# Reading an antibody interface with a Caenorhabditis DUF4440 protein

The target, a DUF4440 domain-containing protein from Caenorhabditis: MASYTAQQAEAALKPQFDVYAKAVDDEKWDVVEGFYHPNGVLVHKDKECTFGNKAITAYLAKFAEGTGKSVATVSNAKYEGAGDYLIITADFSADTEKAGTVKGKFLQIWKKEGDRHLVFHDEFEITA

The starting binder, an antibody Fv: VH: EVTLKESGPALVKPTQTLTLTCTFSGFSLSTIGAAVGWIRQPPGKALEWLANIYWNDEKYYNPSLKNRLTISKDTSKNQVVLTMTNMDPVDTATYYCARPSPFLGTVWGQGTMVTVSS VL: DIQMTQSPSSLSASVGDRVTITCLASEDILAFLAWYQQKPGKAPKLLIYAAIDLKSGVPSRFSGSGSGTDYTLTISSLQPEDFATYYCQQMSSFSLTFGGGTKVEIK

Structure prediction before any mutation:
């Protein structure tokens, strides 16, 4: 049962996604950890996956050490919602101080837990 | 199309300073995250990373050679220069410049052979 | 600096053999690893980047695997043109270090 239009899903998810994305750019790892579900998963498509909010945050912090400071831009975002889930799929482009411009695609599924949503599935692919 | 080409002397005498220039095209060191590095390979031996320089003038050197190496860039000329002091016959090697890309691998120049002998 | 320990340093194999080469990093490199093939007198040739991604034009008999600190290059059925030296390179840090190389020789 689809319970969201694309506009409704965007209105529900984008404000929290923007706070999350800024926290990642700013390397605020305690804030970033708070966005991930304890049973969440991060998938680097076809390479590896990481289970749990603490391990995911450690992975992201180590990734950031390799790229240096980065500023990400999201484009072609599509939002969906169904029941307890909000979904964003989009392109990203990150200007990184040590790896240059990194481009790819991502999908995040945010799951409702109480009165907030947490990232339950986060999947990305680097295409350039 | 990223290309890199090394230039410099083929023969250097012991104790002299080697100066190598990397001229590249297809990217600019004014672009955030862009870098150029140097790698050498003595005949029959393994690849050895020497130094990197980044768009923001940050420099990283192989710790075992740090006191002998200087890397610099001229962004307007698309050039990177490596100097290595106090050359010795054991430094005889092919020297490569390269554009590293953590997610896409390294683009290599063709290399230039430098022989250190009297 | 992240140290890369590559093994074996050399091996002898016949055409058709399955060959496995291993690189061990001193710390987690998050799949930021490249594999190169080098023939005498030539610059290294990129085979695999990001641990598993095959460079365009590289035969499918080459594959990469691993995560964390342990990475492997596999040649599923060795061909005459595959006798060469192979190197791994970590790209997780700003010190872009190489493994010591593996020379694959004809038996």
């Amino acid at each position: 049962m689809a319970s969201y239009t694309a506009q409704q899903a965007e209105a529900a998810l984008k404000p929290q996604f923007d706070v999350y994305a800024k926290a990642v750019d700013d390397e605020k790892w305690d804030v970033v950890e708070g966005f991930y579900h304890p049973n969440g998963v991060l998938v680097h498509k076809d390479k590896e996956c990481t289970f749990g909010n603490k391990a995911i945050t450690a992975y992201l912090a180590k990734f950031a050490e390799g790229t240096g400071k980065s500023v990400a831009t999201v484009s072609n975002a599509k939002y969906e919602g169904a029941g307890d889930y909000l979904i964003i799929t989009a392109d990203f482009s990150a200007d990184t101080e040590k790896a240059g411009t990194v481009k790819g695609k991502f999908l995040q599924i945010w799951k409702k837990e109480g009165d907030r949503h947490l990232v339950f599935h986060d999947e990305f692919e680097i295409t350039a | 199309e990223v290309t890199l080409k090394e230039s410099g002397p083929a023969l250097v005498k012991p104790t002299q300073t080697l100066t190598l220039t990397c001229t590249f095209s297809g990217f600019s060191l004014s672009t955030i995250g862009a870098a150029v590095g140097w790698i050498r390979q003595p005949p029959g031996k393994a690849l050895e990373w020497l130094a990197n320089i980044y768009w923001n003038d940050e420099k990283y050197y192989n710790p075992s050679l740090k006191n002998r190496l200087t890397i610099s860039k001229d962004t307007s000329k698309n050039q990177v220069v490596l100097t290595m002091t106090n050359m010795d016959p054991v430094d005889t090697a092919t020297y490569y410049c390269a554009r590293p890309s953590p997610f896409l691998g390294t683009v290599w120049g063709q290399g230039t052979m430098v022989t250190v002998s009297s | 600096d992240i140290q890369m320990t590559q093994s074996p340093s050399s091996l002898s194999a016949s055409v058709g053999d399955r060959v496995t080469i291993t690189c061990l990093a001193s710390e987690d490199i998050l799949a930021f690893l490249a594999w190169y093939q080098q023939k005498p007198g030539k610059a290294p040739k990129l085979l695999i980047y990001a641990a598993i991604d095959l460079k365009s034009g590289v035969p499918s008999r080459f594959s990469g695997s691993g995560s964390g600190t342990d990475y492997t290059l596999t040649i599923s059925s060795l061909q005459p043109e595959d006798f060469a030296t192979y190197y791994c390179q970590q790209m997780s840090s700003f010190s872009l270090t190489f493994g010591g190389g593996t020379k694959v020789e004809i038996k």

Binder residues carry H: or L: for the heavy or light chain, and target residues have no prefix. Numbering is sequential along each chain. All structures and binding outcomes here are computer predictions, not measurements.

The site includes a stretch from Asp95 to Gly100 that runs from strand into loop, a helix bearing Tyr59, Lys62 and Phe63, and strand residues around Lys47 and Ile126. Each variant is made from the best design so far and compared with it.

## Around Lys47, the Glu97 loop and the helix

Q: L:Ala31, in CDR-L1, only grazes Lys47 and Glu48. Is L:Ala31Asn beneficial, detrimental or neutral?

A: Detrimental, in the prediction. The variant has no reliable placement on the target, so contacts cannot explain the loss. A larger, polar amide may fit this spot poorly.

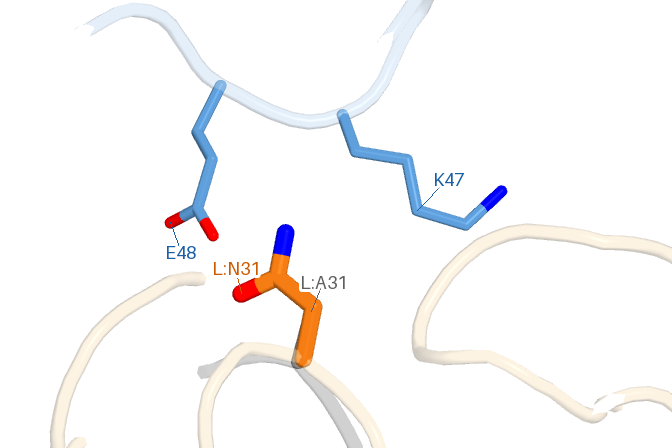
L:Ala31Asn is overlaid on the earlier pose near Lys47 and Glu48, with the old side chain gray, the new one orange and target residues blue. These views use one predicted model apiece and draw its polar contacts as dashes; the discussion ignores those that don't recur across predictions.

Q: H:Gly33, in CDR-H1, lightly brushes Thr96 through Gly100, and L:Phe94, in CDR-L3, rests against Lys98. Do H:Gly33Gln and L:Phe94Glu make the association less stable?

A: Yes, it is predicted to be far less stable, and no trustworthy pose emerges. Glutamine may crowd the loop, or glutamate may lose useful aromatic packing; the effects cannot be separated.

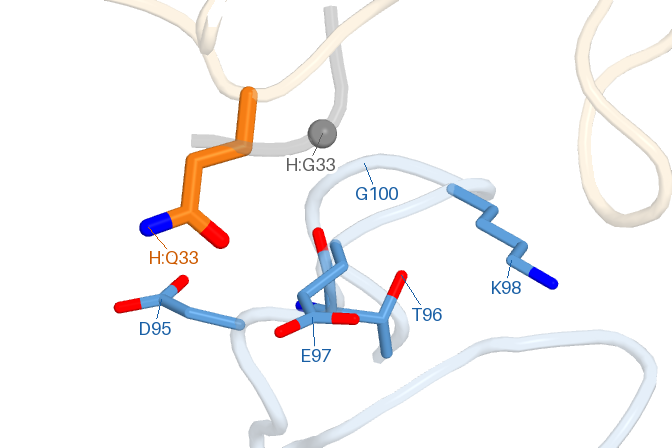
H:Gly33Gln is shown with Asp95, Thr96, Glu97, Lys98 and Gly100.

Q: H:Trp55, in CDR-H2, lies against Glu97 and hydrogen-bonds to its backbone. Is H:Trp55Tyr likely to harm binding?

A: Yes, the expected harm is large, and the binder's placement becomes uncertain. Although aromatic, tyrosine probably cannot reproduce the indole's broad surface and hydrogen-bond geometry.

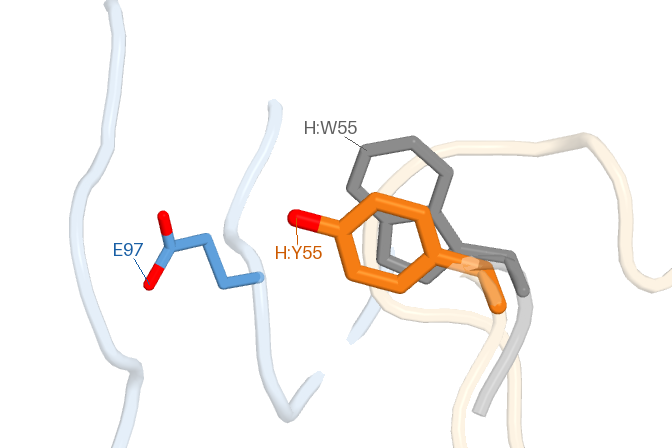
H:Trp55Tyr is shown beside Glu97.

Q: Neighbouring H:Tyr54 leans on Lys98. How does the H:Tyr54Arg variant fare?

A: It fares far worse in the model, with no dependable pose. A plausible cause is repulsion between the new positive charge and Lys98.

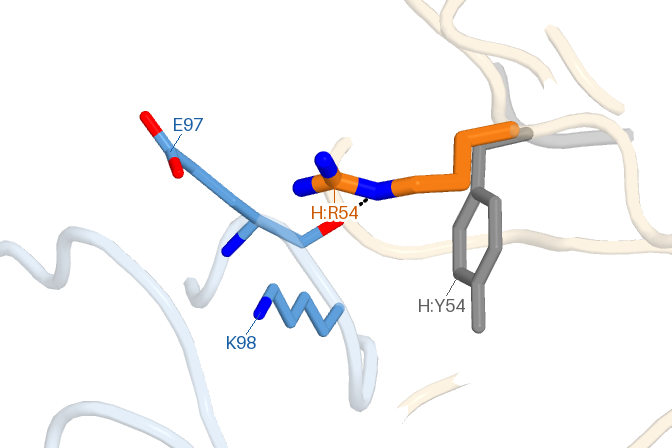
H:Tyr54Arg is shown with Glu97 and Lys98.

Q: H:Trp55 holds Glu97, while L:Leu30, in CDR-L1, nestles against Tyr59, Lys62 and Phe63. Will H:Trp55Lys and L:Leu30Glu let the binder engage more strongly?

A: No, predicted engagement is far weaker, and no convincing complex forms. Both mutations trade a hydrophobic surface for a charge, and either could be responsible. The starting design remains the best so far.

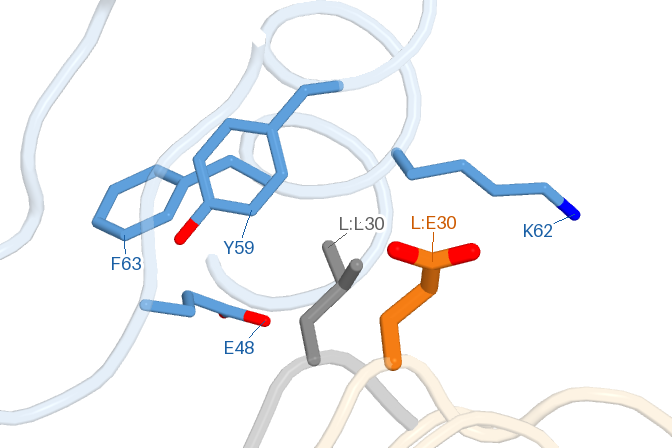
L:Leu30Glu is shown with Glu48, Tyr59, Lys62 and Phe63.

## The CDR3 loops and their surroundings

Q: L:Ser92, in CDR-L3, hardly reaches Lys62, Glu65 and Gly66 on the helix. How is binding affected by L:Ser92Leu?

A: Very positively, by prediction, and the mutation is carried forward. Leucine packs against Lys62 and Gly66, and its backbone hydrogen-bonds to Lys98. L:Phe32 gains contact with Gly66 and Thr67, while H:Phe103 loses Thr67. The larger nonpolar side chain probably fills space that serine leaves open.

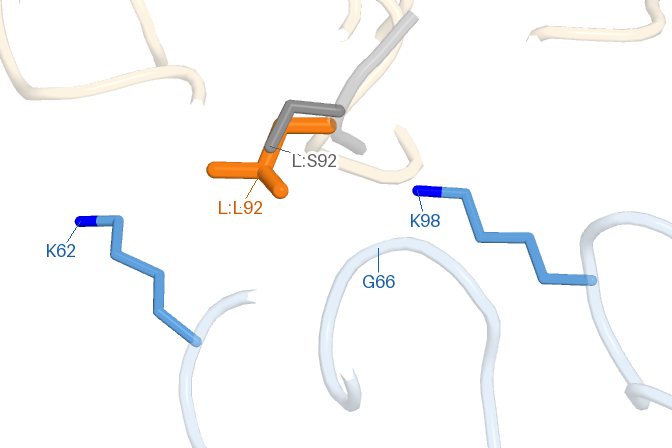
L:Ser92Leu is shown with Lys62, Gly66 and Lys98.

Q: H:Ile32, in CDR-H1, covers Asp95, Thr96 and Glu97, and L:Met91, in CDR-L3, skims Gly66 and Lys98. Is H:Ile32His with L:Met91Gln beneficial, detrimental or neutral?

A: Detrimental, as modelled, so the pair is dropped. Histidine keeps the same partners and the L:Asp28 backbone gains a hydrogen bond to Lys62, but glutamine makes no lasting target contact. Losing methionine may disturb local packing, though this variant does not isolate it.

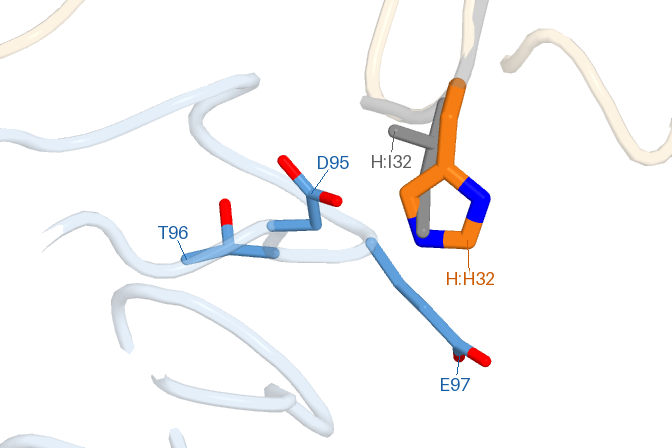
H:Ile32His is shown against Asp95, Thr96 and Glu97.

Q: H:Phe103, in CDR-H3, touches Phe63, Ala99 and Ile126, and the backbone of L:Ser93, in CDR-L3, hydrogen-bonds to Lys98. Do H:Phe103Tyr and L:Ser93Trp destabilize the association?

A: Yes, computed stability falls, and neither is kept. Tyrosine retains those partners and adds Val102, while tryptophan meets Glu65 in place of the Lys98 bond. Despite some gains elsewhere, L:Phe32 and L:Leu92 lose Gly66, L:Phe32 loses Thr67, and L:Asp28 nears the like-charged Glu48. The added bulk may shift the light chain along the helix.

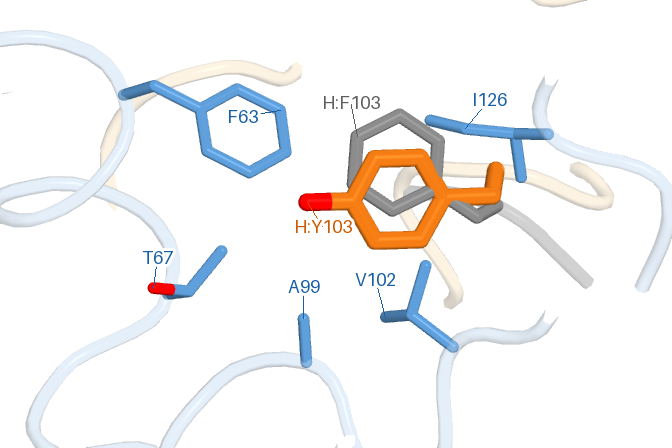
H:Phe103Tyr is shown among Phe63, Thr67, Ala99, Val102 and Ile126.

Q: H:Phe103 sits on that same hydrophobic patch, and L:Ile52, in CDR-L2, lies against Asp46 and Lys47. Are H:Phe103Leu and L:Ile52Ser likely to be harmful?

A: No, they are predicted to help, and both are carried forward. Leucine contacts Phe63 and Ile126, serine hydrogen-bonds to Lys47, and the L:Asp28 backbone bonds to Lys62. A smaller hydrophobe may settle more easily, and serine may suit its charged neighbours, but the credit belongs to the pair.

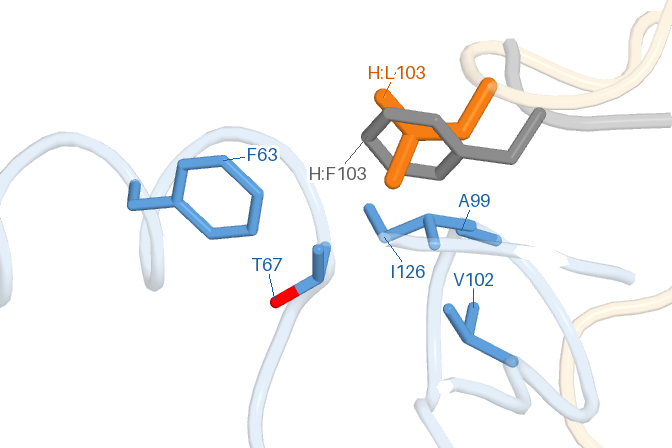
H:Phe103Leu is shown among Phe63, Thr67, Ala99, Val102 and Ile126.

## The charged flanks at Glu97 and Lys47

Q: H:Ile32 still spans Asp95 to Glu97, and H:Tyr54 rests on Lys98. How does H:Ile32His with H:Tyr54Glu fare against the best design so far?

A: About equally in the prediction, so neither is adopted. Histidine touches Thr96 and Glu97 and hydrogen-bonds to the Thr96 backbone, while glutamate finds no steady partner. The tyrosine ring thus seems dispensable here, suggesting that arginine's earlier problem is its charge or shape.

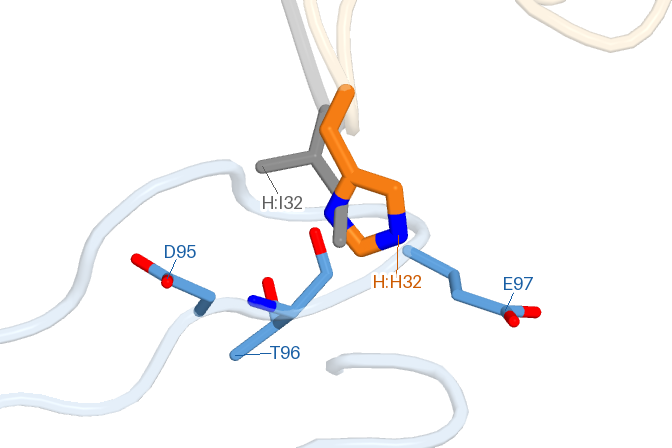
H:Ile32His is shown beside Asp95, Thr96 and Glu97.

Q: L:Phe32, in CDR-L1, presses on Phe63, Gly66 and Thr67, and L:Ser52 hydrogen-bonds to Lys47. Will L:Phe32Val and L:Ser52Asp strengthen engagement?

A: No, modelled engagement is far weaker, and both are set aside. Aspartate forms a salt bridge with Lys47, but valine has no consistent target contact. L:Asp28 also loses its bond to Lys62 and approaches Glu48. The new charge pair probably cannot repay the loss of the ring against the helix.

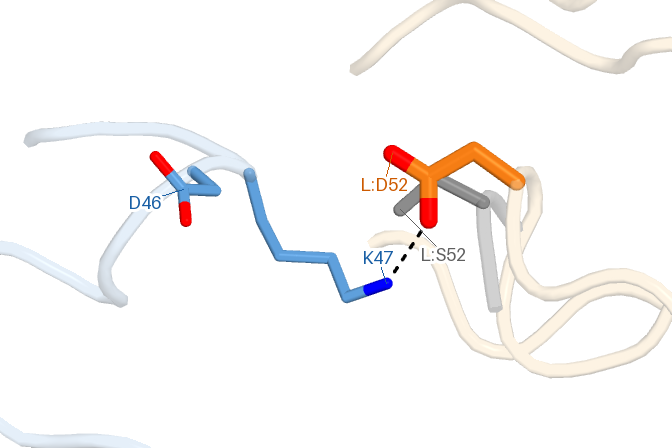
L:Ser52Asp is shown with Asp46 and Lys47.

Q: H:Ile32 lies along Asp95 to Glu97, and L:Ala31 now sits against Lys47. How is binding affected by H:Ile32Arg and L:Ala31Val?

A: Predicted binding hardly moves, and the design stays as it is. Arginine touches Thr96, forms a salt bridge with Glu97 and hydrogen-bonds to the Lys69 backbone. Valine keeps the Lys47 contact, while L:Asp28 loses its bond to Lys62. The new polar bonds may do little more than replace bonds to water.

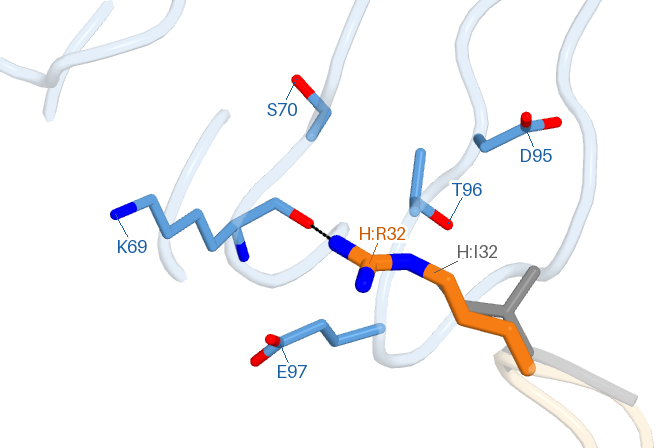
H:Ile32Arg is shown with Lys69, Ser70, Asp95, Thr96 and Glu97.

Q: L:Asp28, in CDR-L1, and L:Ala50, in CDR-L2, hydrogen-bond through their backbones to Lys62 and Lys47, respectively. Is L:Asp28Tyr with L:Ala50Lys beneficial, detrimental or neutral?

A: Detrimental, by computation, so neither stays. Lysine keeps the Lys47 bond and reaches Ile126, packing there and bonding to its backbone, but tyrosine only brushes Lys62. Removing an acid and adding a base may be unfavorable beside these target lysines.

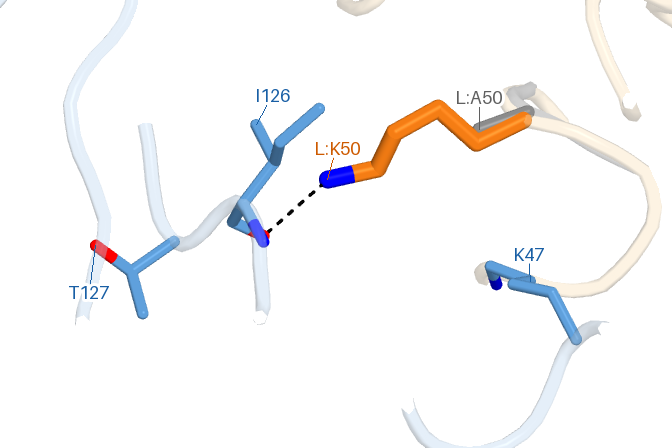
L:Ala50Lys is shown with Lys47, Ile126 and Thr127.

## From the C-terminal strand across to the helix

Q: H:Leu104, in CDR-H3, touches Ala128, while L:Leu96, in CDR-L3, has no persistent target contact. Do H:Leu104Arg and L:Leu96Tyr make the association less stable?

A: No, it is predicted to become more stable, and both are carried forward. Arginine still touches Ala128, tyrosine has no steady partner on the target, and L:Phe94 loses its contact with Lys98. These contacts do not explain the gain.

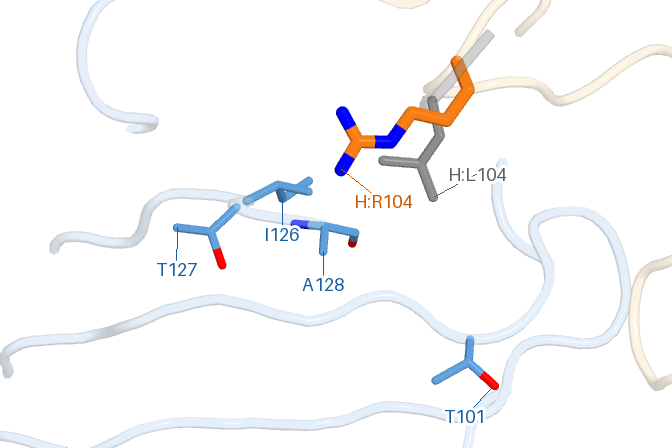
H:Leu104Arg is shown with Thr101, Ile126, Thr127 and Ala128.

Q: H:Ile32 continues to cover Asp95, Thr96 and Glu97. Is H:Ile32Val likely to be harmful?

A: No, it is expected to be neutral, and isoleucine stays. Valine only grazes Thr96, Glu97 and Gly100, which suggests that close packing at this position contributes little.

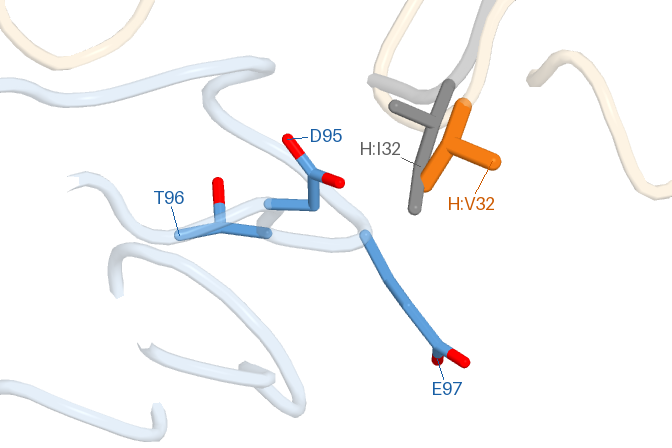
H:Ile32Val is shown with Asp95, Thr96 and Glu97.

Q: H:Leu103 now rests on Val102, and L:Ala31 on Lys47. How does H:Leu103Trp with L:Ala31Lys fare?

A: Far worse in the model, and the pair is discarded. Tryptophan reaches His44, Phe63 and Ile126, lysine touches Lys47 and Glu48, and L:Phe94 regains Lys98. However, L:Asp28 and L:Ala50 lose their backbone bonds to the target. The large ring may displace the binder, or the new lysine may repel Lys47.

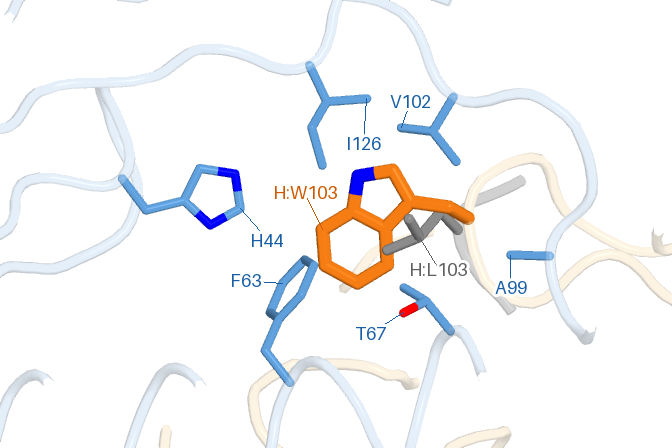
H:Leu103Trp is shown among His44, Phe63, Thr67, Ala99, Val102 and Ile126.

Q: L:Leu30 contacts Tyr59, Lys62 and Phe63, and L:Leu92 contacts Lys62. Will L:Leu30Tyr and L:Leu92Trp let the binder engage more strongly?

A: No, less strongly by prediction, so both leucines stay. Tryptophan spreads over Lys62, Glu65 and Gly66, with hydrogen bonds to the Lys62 backbone and, through its own backbone, to Lys98. Yet tyrosine misses Phe63, H:Leu103 loses Val102, and Lys62 loses its salt bridge with L:Glu27 and its bond to L:Asp28. Together, the rings may be too bulky for this helix face.

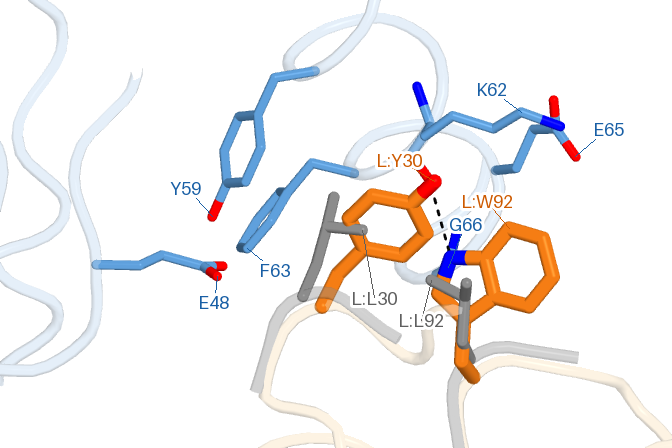
L:Leu30Tyr and L:Leu92Trp are shown with Glu48, Tyr59, Lys62, Phe63, Glu65 and Gly66.

## The whole interface

The best design overall carries H:Phe103Leu, H:Leu104Arg, L:Ile52Ser, L:Ser92Leu and L:Leu96Tyr. It is predicted to bind far better than the start, with a confidently modelled interface.

Its sequence: VH: EVTLKESGPALVKPTQTLTLTCTFSGFSLSTIGAAVGWIRQPPGKALEWLANIYWNDEKYYNPSLKNRLTISKDTSKNQVVLTMTNMDPVDTATYYCARPSPLRGTVWGQGTMVTVSS VL: DIQMTQSPSSLSASVGDRVTITCLASEDILAFLAWYQQKPGKAPKLLIYAASDLKSGVPSRFSGSGSGTDYTLTISSLQPEDFATYYCQQMLSFSYTFGGGTKVEIK

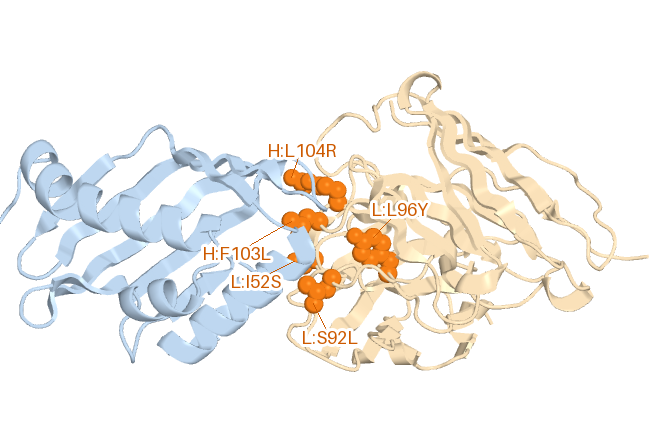
The final complex shows the target in pale blue and the binder in pale orange, with side chains that differ from the start as orange spheres.

Against the target's helix, the predictions favor well-fitted hydrophobic side chains: L:Leu30, L:Phe32 and L:Leu92, of which only the last has its benefit isolated. At the Glu97 loop they favor H:Trp55, with its packing and its hydrogen bond to the target's backbone. Nearby, H:Ile32 appears tolerant of substitution.

On the evidence of paired mutations, they also favor the modestly sized H:Leu103 near Val102 together with the small, polar L:Ser52 at Lys47, and H:Arg104 together with L:Tyr96. The acidic L:Glu27 and L:Asp53 pair with Lys62 and Lys47, though neither is tested by mutation.

The predictions disfavor replacing H:Trp55, putting arginine in place of H:Tyr54, or putting asparagine in place of L:Ala31. Less certainly, they argue against shrinking L:Phe32, enlarging H:Gly33, or crowding the helix and hydrophobic patch with bigger rings. Extra contacts do not reliably improve predicted binding, especially when they cost the light chain its existing fit.